# Reading a nanobody interface on DsbD

A tyrosine sits just after two aspartates in a loop of the target, the N-terminal domain-containing protein of the thiol:disulfide interchange protein DsbD family from Terriglobia. That loop forms part of the site for a 121-residue nanobody. Every structure and binding outcome here is a computational estimate, and none has been measured.

Target sequence: MRAKLTVSILAAALAAAAQPVQVLSVSAPVRTAAKRGGEAKLKLTLKLKDGYHVNSHTPNDDYLIPLRISWEKGPLEPIETVFPKPRLEKYPFSAKPVSVFSGAFEVTARFRVAASAPAGIMALSGKLRYQACTETMCLPPKTIDVKAPVEVVP

Starting nanobody: QVQLVESGGGLVQAGGSLRLSCAASGFTISSYNVHWYRQAPGKEREWVAAISSSGSSIHYADSVKGRFTISRDNAKNTVYLQMNSLKPEDTAVYYCNVFPPRDSDPDDQYWGQGTQVTVSS

Computed backbone of the complex, before any changes:
Amino acid sequence: MRAKLTVSILAAALAAAAQPVQVLSVSAPVRTAAKRGGEAKLKLTLKLKDGYHVNSHTPNDDYLIPLRISWEKGPLEPIETVFPKPRLEKYPFSAKPVSVFSGAFEVTARFRVAASAPAGIMALSGKLRYQACTETMCLPPKTIDVKAPVEVVP
Amino acid sequence: QVQLVESGGGLVQAGGSLRLSCAASGFTISSYNVHWYRQAPGKEREWVAAISSSGSSIHYADSVKGRFTISRDNAKNTVYLQMNSLKPEDTAVYYCNVFPPRDSDPDDQYWGQGTQVTVSS
């Protein structure tokens, strides 16, 4: 598939490398019900560690890596993902203001439930990619798993 | 098979220069934004420089502005990082990362294995 980052822990005989910091958390609803043939709506809460921001889903420069969710194929077909209005902030590493999110915010994802979807509880799985920066430095982009249970009712 | 290979690292005295290469195989690098990152032992990996797929947008971390130059040679499917006036603080493993322009799958990025740069005082 893809060339993965070979684990870049140099096989230093003394493994002193710091652990990467996960600065974004995602909370999904513990329960969402949706009718077969209908629509499911998930509100995800994203929260950043203090001192960090992420590029928004609509960055204003091509090199900036946008916030994005992709969903695995299944009986729930994505319709749209709605993000809040980003803020424009000035940082020393960028000549132009940067379109960002910080703190805690909600992202709403809507899905079509296939008419053929089996009834019962299923796990909706997706991947969230983000790039977090402090005021003065940016971290590499990171992808985290998003999972949410959805109960499909007839 | 998709691969990125960094090369050009080594040991150099402070004040010296190195040119790093990031060569792509199995895909066309001109379709991607390319970033350089570096990681010193015990520190977080940090962004160093970026060049957009078109080549029209080039950016540097403050710590390297005026000393490093990122460039692309699409005919050779390669991106370069020219590092001048090197300092001991530049000692790190340097990684290239390719990232598709907008509307891409979050998993559509590739990393190289890294190349060591060591700057002695």

Numbering runs sequentially along each chain, without an antibody scheme. All changes are in the binder, and each design is compared with its parent, the best design so far.

## 1. S104→G

S104 in CDR3 hydrogen-bonds to target R129 and, through its backbone, to target R68. Does glycine here bind better or worse?

Prediction: Worse, and the parent stays. No reliable pose emerges. Glycine removes the hydroxyl and may make the loop too flexible.

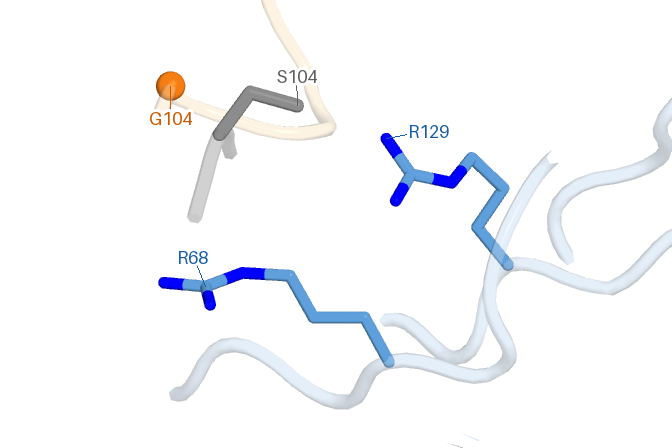
S104→G beside target R68 and R129, with the old side chain gray, the new one orange and target residues blue, as in all close-ups. Dashes in these pictures mark polar contacts in a single prediction; some don't hold up in repeat predictions, and the text doesn't count them.

## 2. Q109→D

Q109 in CDR3 only grazes target R129, P141 and T143. Is aspartate worth keeping?

Prediction: Yes, binding improves, and this becomes the parent. D109 forms a salt bridge with target R129, and neighbouring CDR3 contacts rearrange. Pairing opposite charges probably explains the gain.

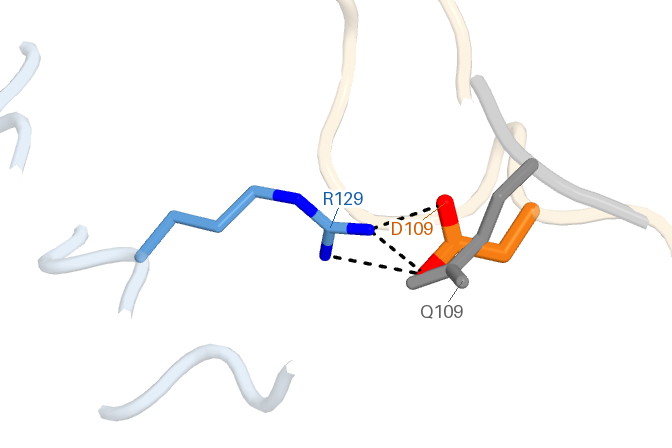
Q109→D beside target R129.

## 3. S57→I

S57 in CDR2 lightly touches target D61 and D62. Does isoleucine help or harm?

Prediction: It harms binding greatly and is dropped. The complex has no dependable pose. A branched, greasy side chain probably fits poorly beside two carboxylates.

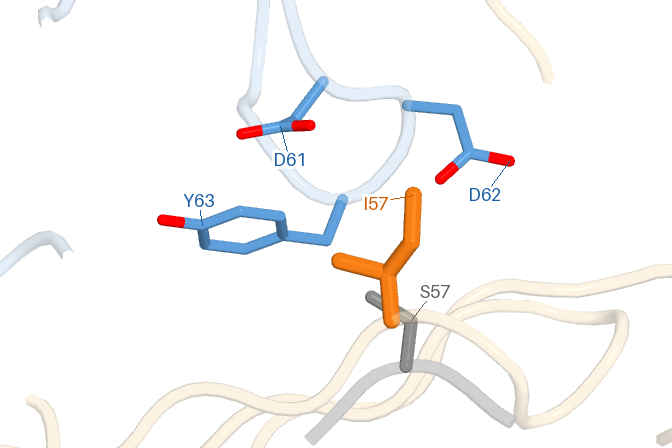
S57→I beside target D61, D62 and Y63.

## 4. N33→G

N33 in CDR1 hydrogen-bonds to the backbone of target D62. Is binding stronger or weaker with glycine?

Prediction: Far weaker, so N33 stays. G33 hardly reaches the loop, and the pose shifts. Binder S53 gains hydrogen bonds to target D62, but binder Y37 and E44 lose contacts, suggesting that N33 helps position the whole nanobody.

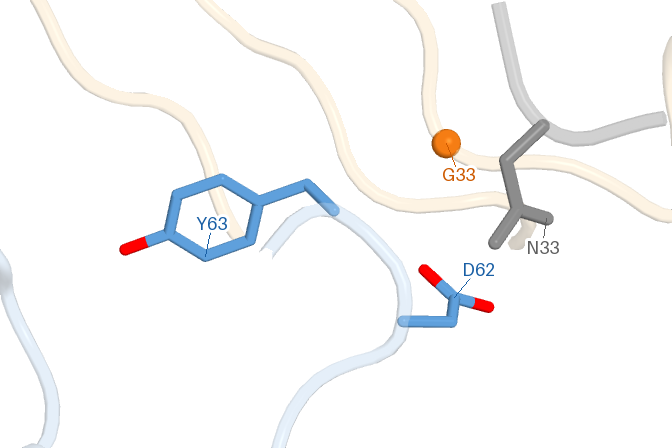
N33→G beside target D62 and Y63.

## 5. P106→S

P106 in CDR3 rests against target K127 and T143. Would serine be worth adopting?

Prediction: No, binding declines. S106 only brushes target R129 and the pose moves, with binder R102 gaining contacts around target D62. These apparently do not make up for proline's packing or stiffness.

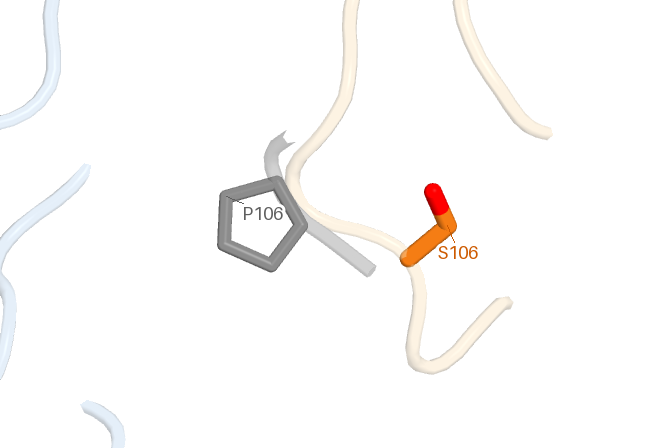
P106→S, with no target residue close enough to be drawn.

## 6. H59→Y

H59 in CDR2 hydrogen-bonds to target D61 and packs against target Y63. Is tyrosine a help or a harm?

Prediction: A large harm, so H59 stays. No trustworthy pose is found. The longer ring may not fit where histidine serves both neighbours.

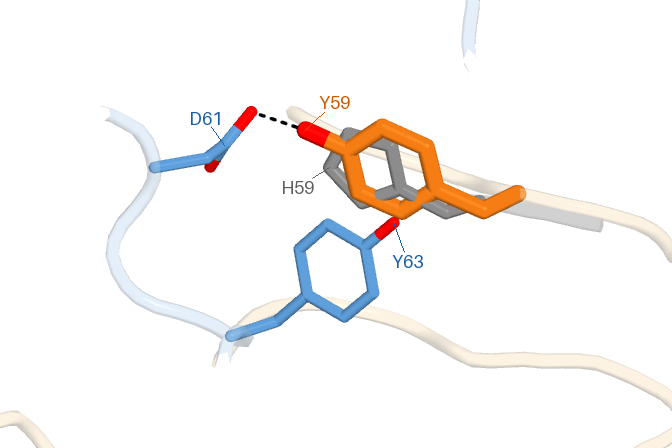
H59→Y beside target D61 and Y63.

## 7. S57→D, R102→Y and D109→Q

Binder S57 skims target D61 and D62, R102 in CDR3 skims target R68, and D109 pairs with target R129. Does the combination bind better or worse?

Prediction: Far worse, with no reliable pose, and all three are discarded. Placing an acid beside two acids and removing the salt bridge are both plausible causes, but no single change can be blamed.

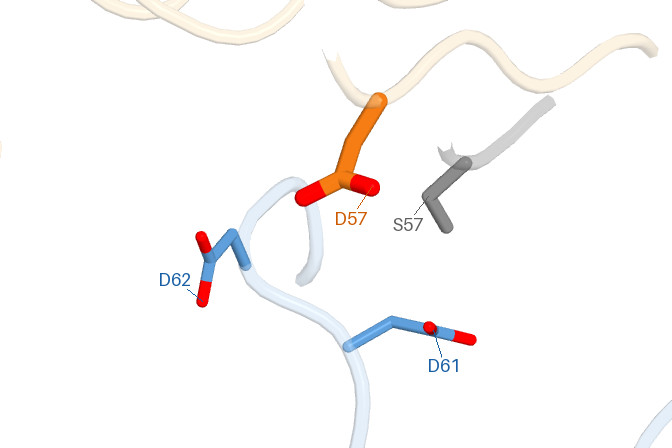
S57→D beside target D61 and D62.

## 8. F99→M

F99 in CDR3 lies against target I65 and P141. Does methionine earn a place?

Prediction: Not especially. Binding barely changes, and the parent stays. M99 keeps the contact with target I65 but not P141, so the aromatic ring seems dispensable.

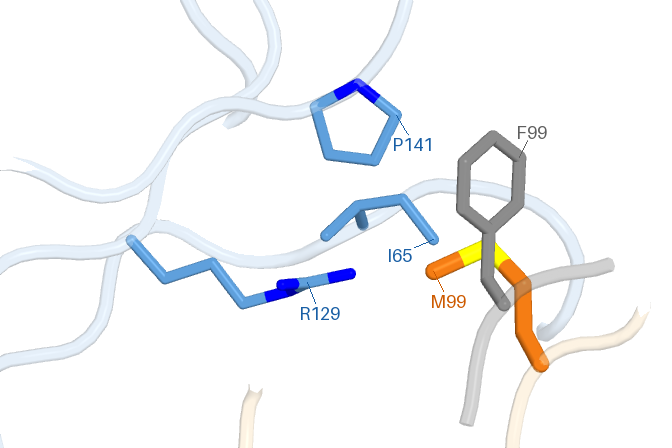
F99→M beside target I65, R129 and P141.

## 9. H35→V

H35 in CDR1 packs against target Y63. Does valine help or hurt?

Prediction: It hurts badly and is rejected. The binder has no convincing pose. Valine is probably too short to replace histidine against the tyrosine ring.

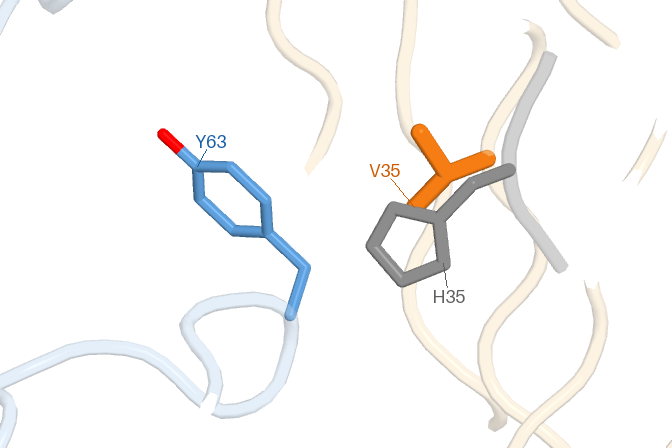
H35→V beside target Y63.

## 10. D109→Y

Binder D109 holds the salt bridge to target R129. Does tyrosine raise or lower binding?

Prediction: It lowers binding sharply, so D109 stays. Y109 makes no lasting contact, and binder P106 leaves target T143. Aspartate outperforms both glutamine and tyrosine, which points to its charge.

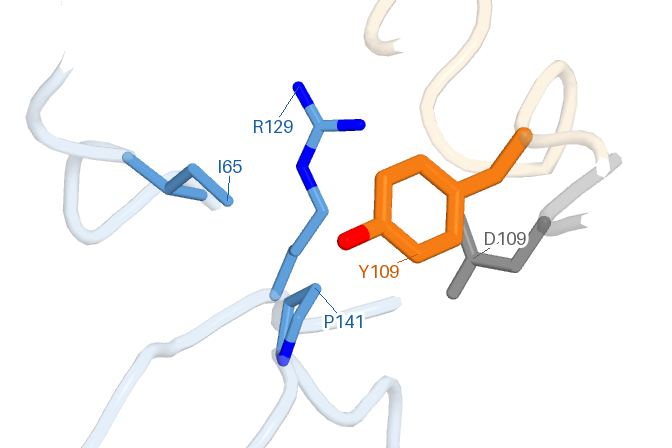
D109→Y beside target I65, R129 and P141.

## 11. S52→R, F99→N and R102→N

S52 in CDR2 grazes target D62, binder F99 packs against target I65 and P141, and binder R102 grazes target R68. Is this set worth keeping?

Prediction: Yes, binding improves, and all three enter the parent. R52 packs against target D62, forming a salt bridge and a hydrogen bond to its backbone. N99 only brushes target I65 and R129, and N102 has no stable contact. Removing a positive charge near target R68 may help, but the credit cannot be divided.

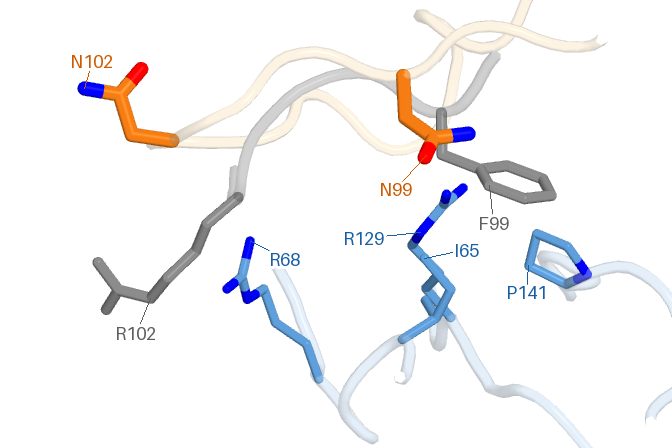
F99→N and R102→N beside target I65, R68, R129 and P141.

## 12. D107→Q

D107 in CDR3 makes slight contact with target K127. Does glutamine help or harm?

Prediction: Neither, really, and the parent stays. Q107 finds no steady partner, consistent with a position that contributes little.

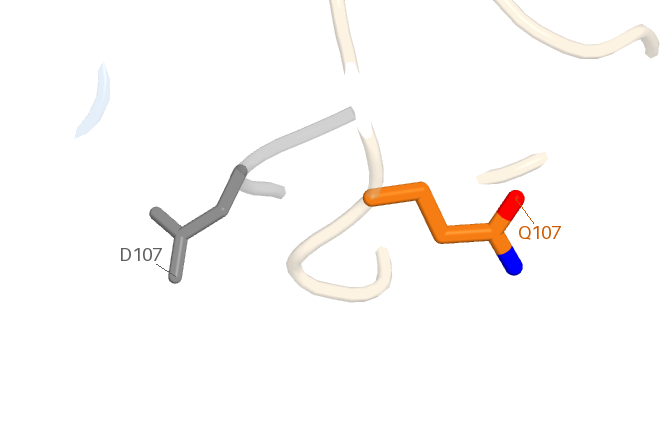
D107→Q, with no target residue close enough to be drawn.

## 13. S104→Y

Binder S104 now just brushes target R68. Is binding better or worse with tyrosine?

Prediction: About the same, so S104 stays. Y104 packs against target R68 and R129 and hydrogen-bonds to the latter. There is evidently room for a ring, but the contacts do not explain why nothing is gained.

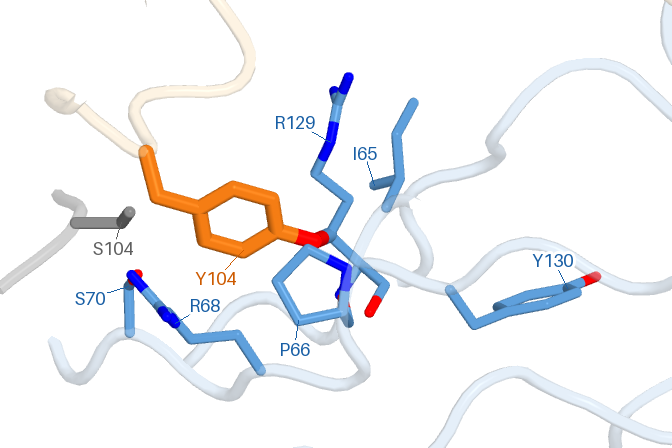
S104→Y among target I65, P66, R68, S70, R129 and Y130.

## 14. H59→K

Binder H59 now hydrogen-bonds to target D62 and still packs against target Y63. Should lysine be kept?

Prediction: No, binding declines. K59 forms a salt bridge with target D61 and still touches Y63, while binder S57 loses its hydrogen bond to target D62. With tyrosine also disfavored, histidine's compact polar ring seems to matter more than charge.

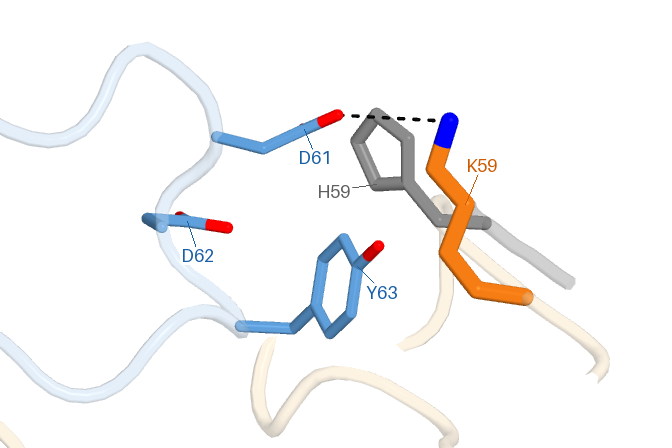
H59→K beside target D61, D62 and Y63.

## 15. R52→S, P106→N and D107→N

Binder R52 grips target D62, P106 packs against target T143, and D107 grazes target K127. Do these changes help or harm?

Prediction: Neither, and the parent stays. S52 and N106 have no steady contacts. The pose shifts, N107 hydrogen-bonds to target R68, and binder S57 bonds to target D61. Gains and losses may cancel.

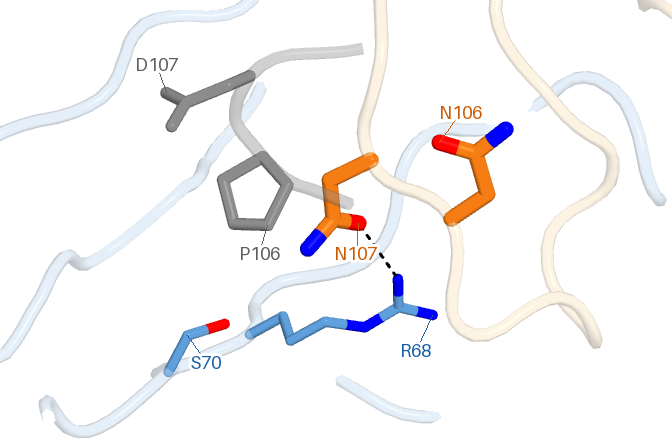
P106→N and D107→N beside target R68 and S70.

## 16. R52→A

Binder R52 has a salt bridge, a hydrogen bond and packing with target D62. Does alanine bind better or worse?

Prediction: Better, and this becomes the parent. A52 hardly touches target D62, but the pose shifts. Binder N33 packs against target Y63, H59 hydrogen-bonds to it, and S57 switches from target D62 to D61. Arginine's bulk may have prevented this fit despite its attractive contacts.

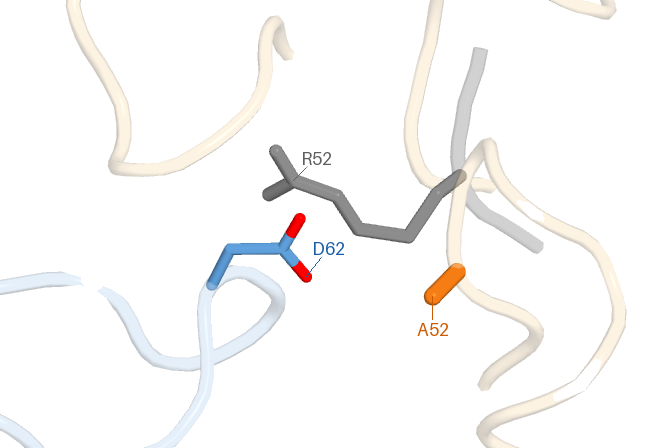
R52→A beside target D62.

## 17. P101→N

P101 in CDR3 packs against target D62. Is asparagine worth adopting?

Prediction: No, binding drops. N101 only skims target D62, binder N102 loses its backbone bond to that residue, and binder N33 and H59 each lose a contact with target Y63. Proline probably holds CDR3 in a shape that supports these contacts.

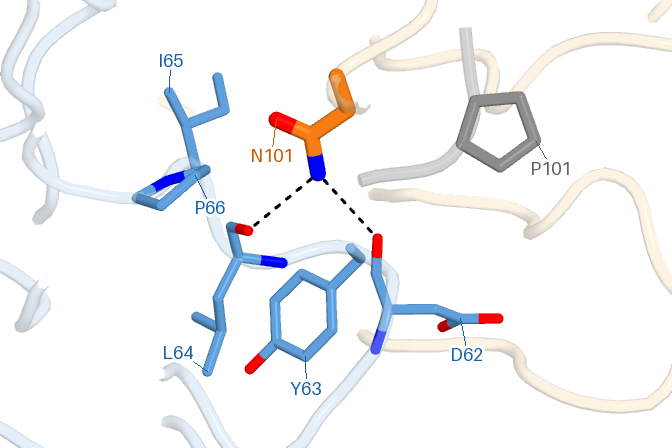
P101→N beside target D62, Y63, L64, I65 and P66.

## The resulting design

Design 16 is the overall best, carrying S52→A, F99→N, R102→N and Q109→D. It is predicted to bind far better than the start, with a confidently modelled interface.

Final sequence: QVQLVESGGGLVQAGGSLRLSCAASGFTISSYNVHWYRQAPGKEREWVAAIASSGSSIHYADSVKGRFTISRDNAKNTVYLQMNSLKPEDTAVYYCNVNPPNDSDPDDDYWGQGTQVTVSS

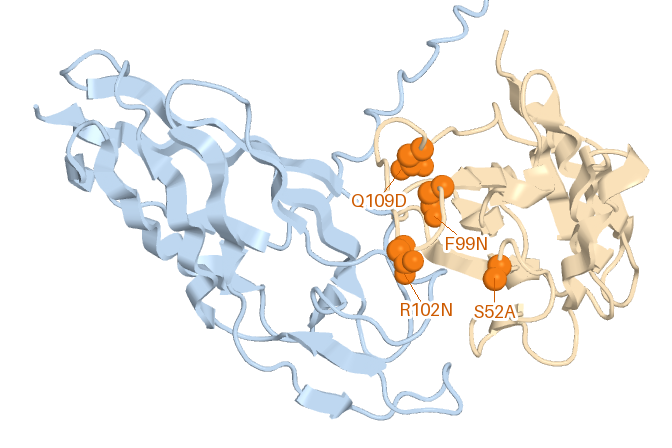
The final complex, with the target pale blue, the binder pale orange and side chains that differ from the start as orange spheres.

## What this target wants

At the target loop spanning D61 to Y63, the predictions favor compact, mostly polar partners. These are binder N33 for a backbone hydrogen bond, H35 and H59 as rings near the tyrosine, and a small S57. At binder position 52, alanine is favored over arginine.

At target R129, they favor a negative charge, supplied by binder D109 and joined in the final model by D103. Binder P101 and P106 appear to shape and pack CDR3, while N99 meets target I65 and N102 bonds to the backbone of target D62. Binder positions 99 and 107 tolerate some variation.

The binder framework completes the modelled interface, though no design tests it. Its Y37, R45 and W111 pack against target P140, its W47 meets target C138, and its E44 lies against target V21 and L139.

The predictions argue against glycine at binder positions 33 and 104, greasy bulk at 57, replacing either histidine, and losing the charge at 109. They also favor judging a new salt bridge by its effect on the surrounding fit.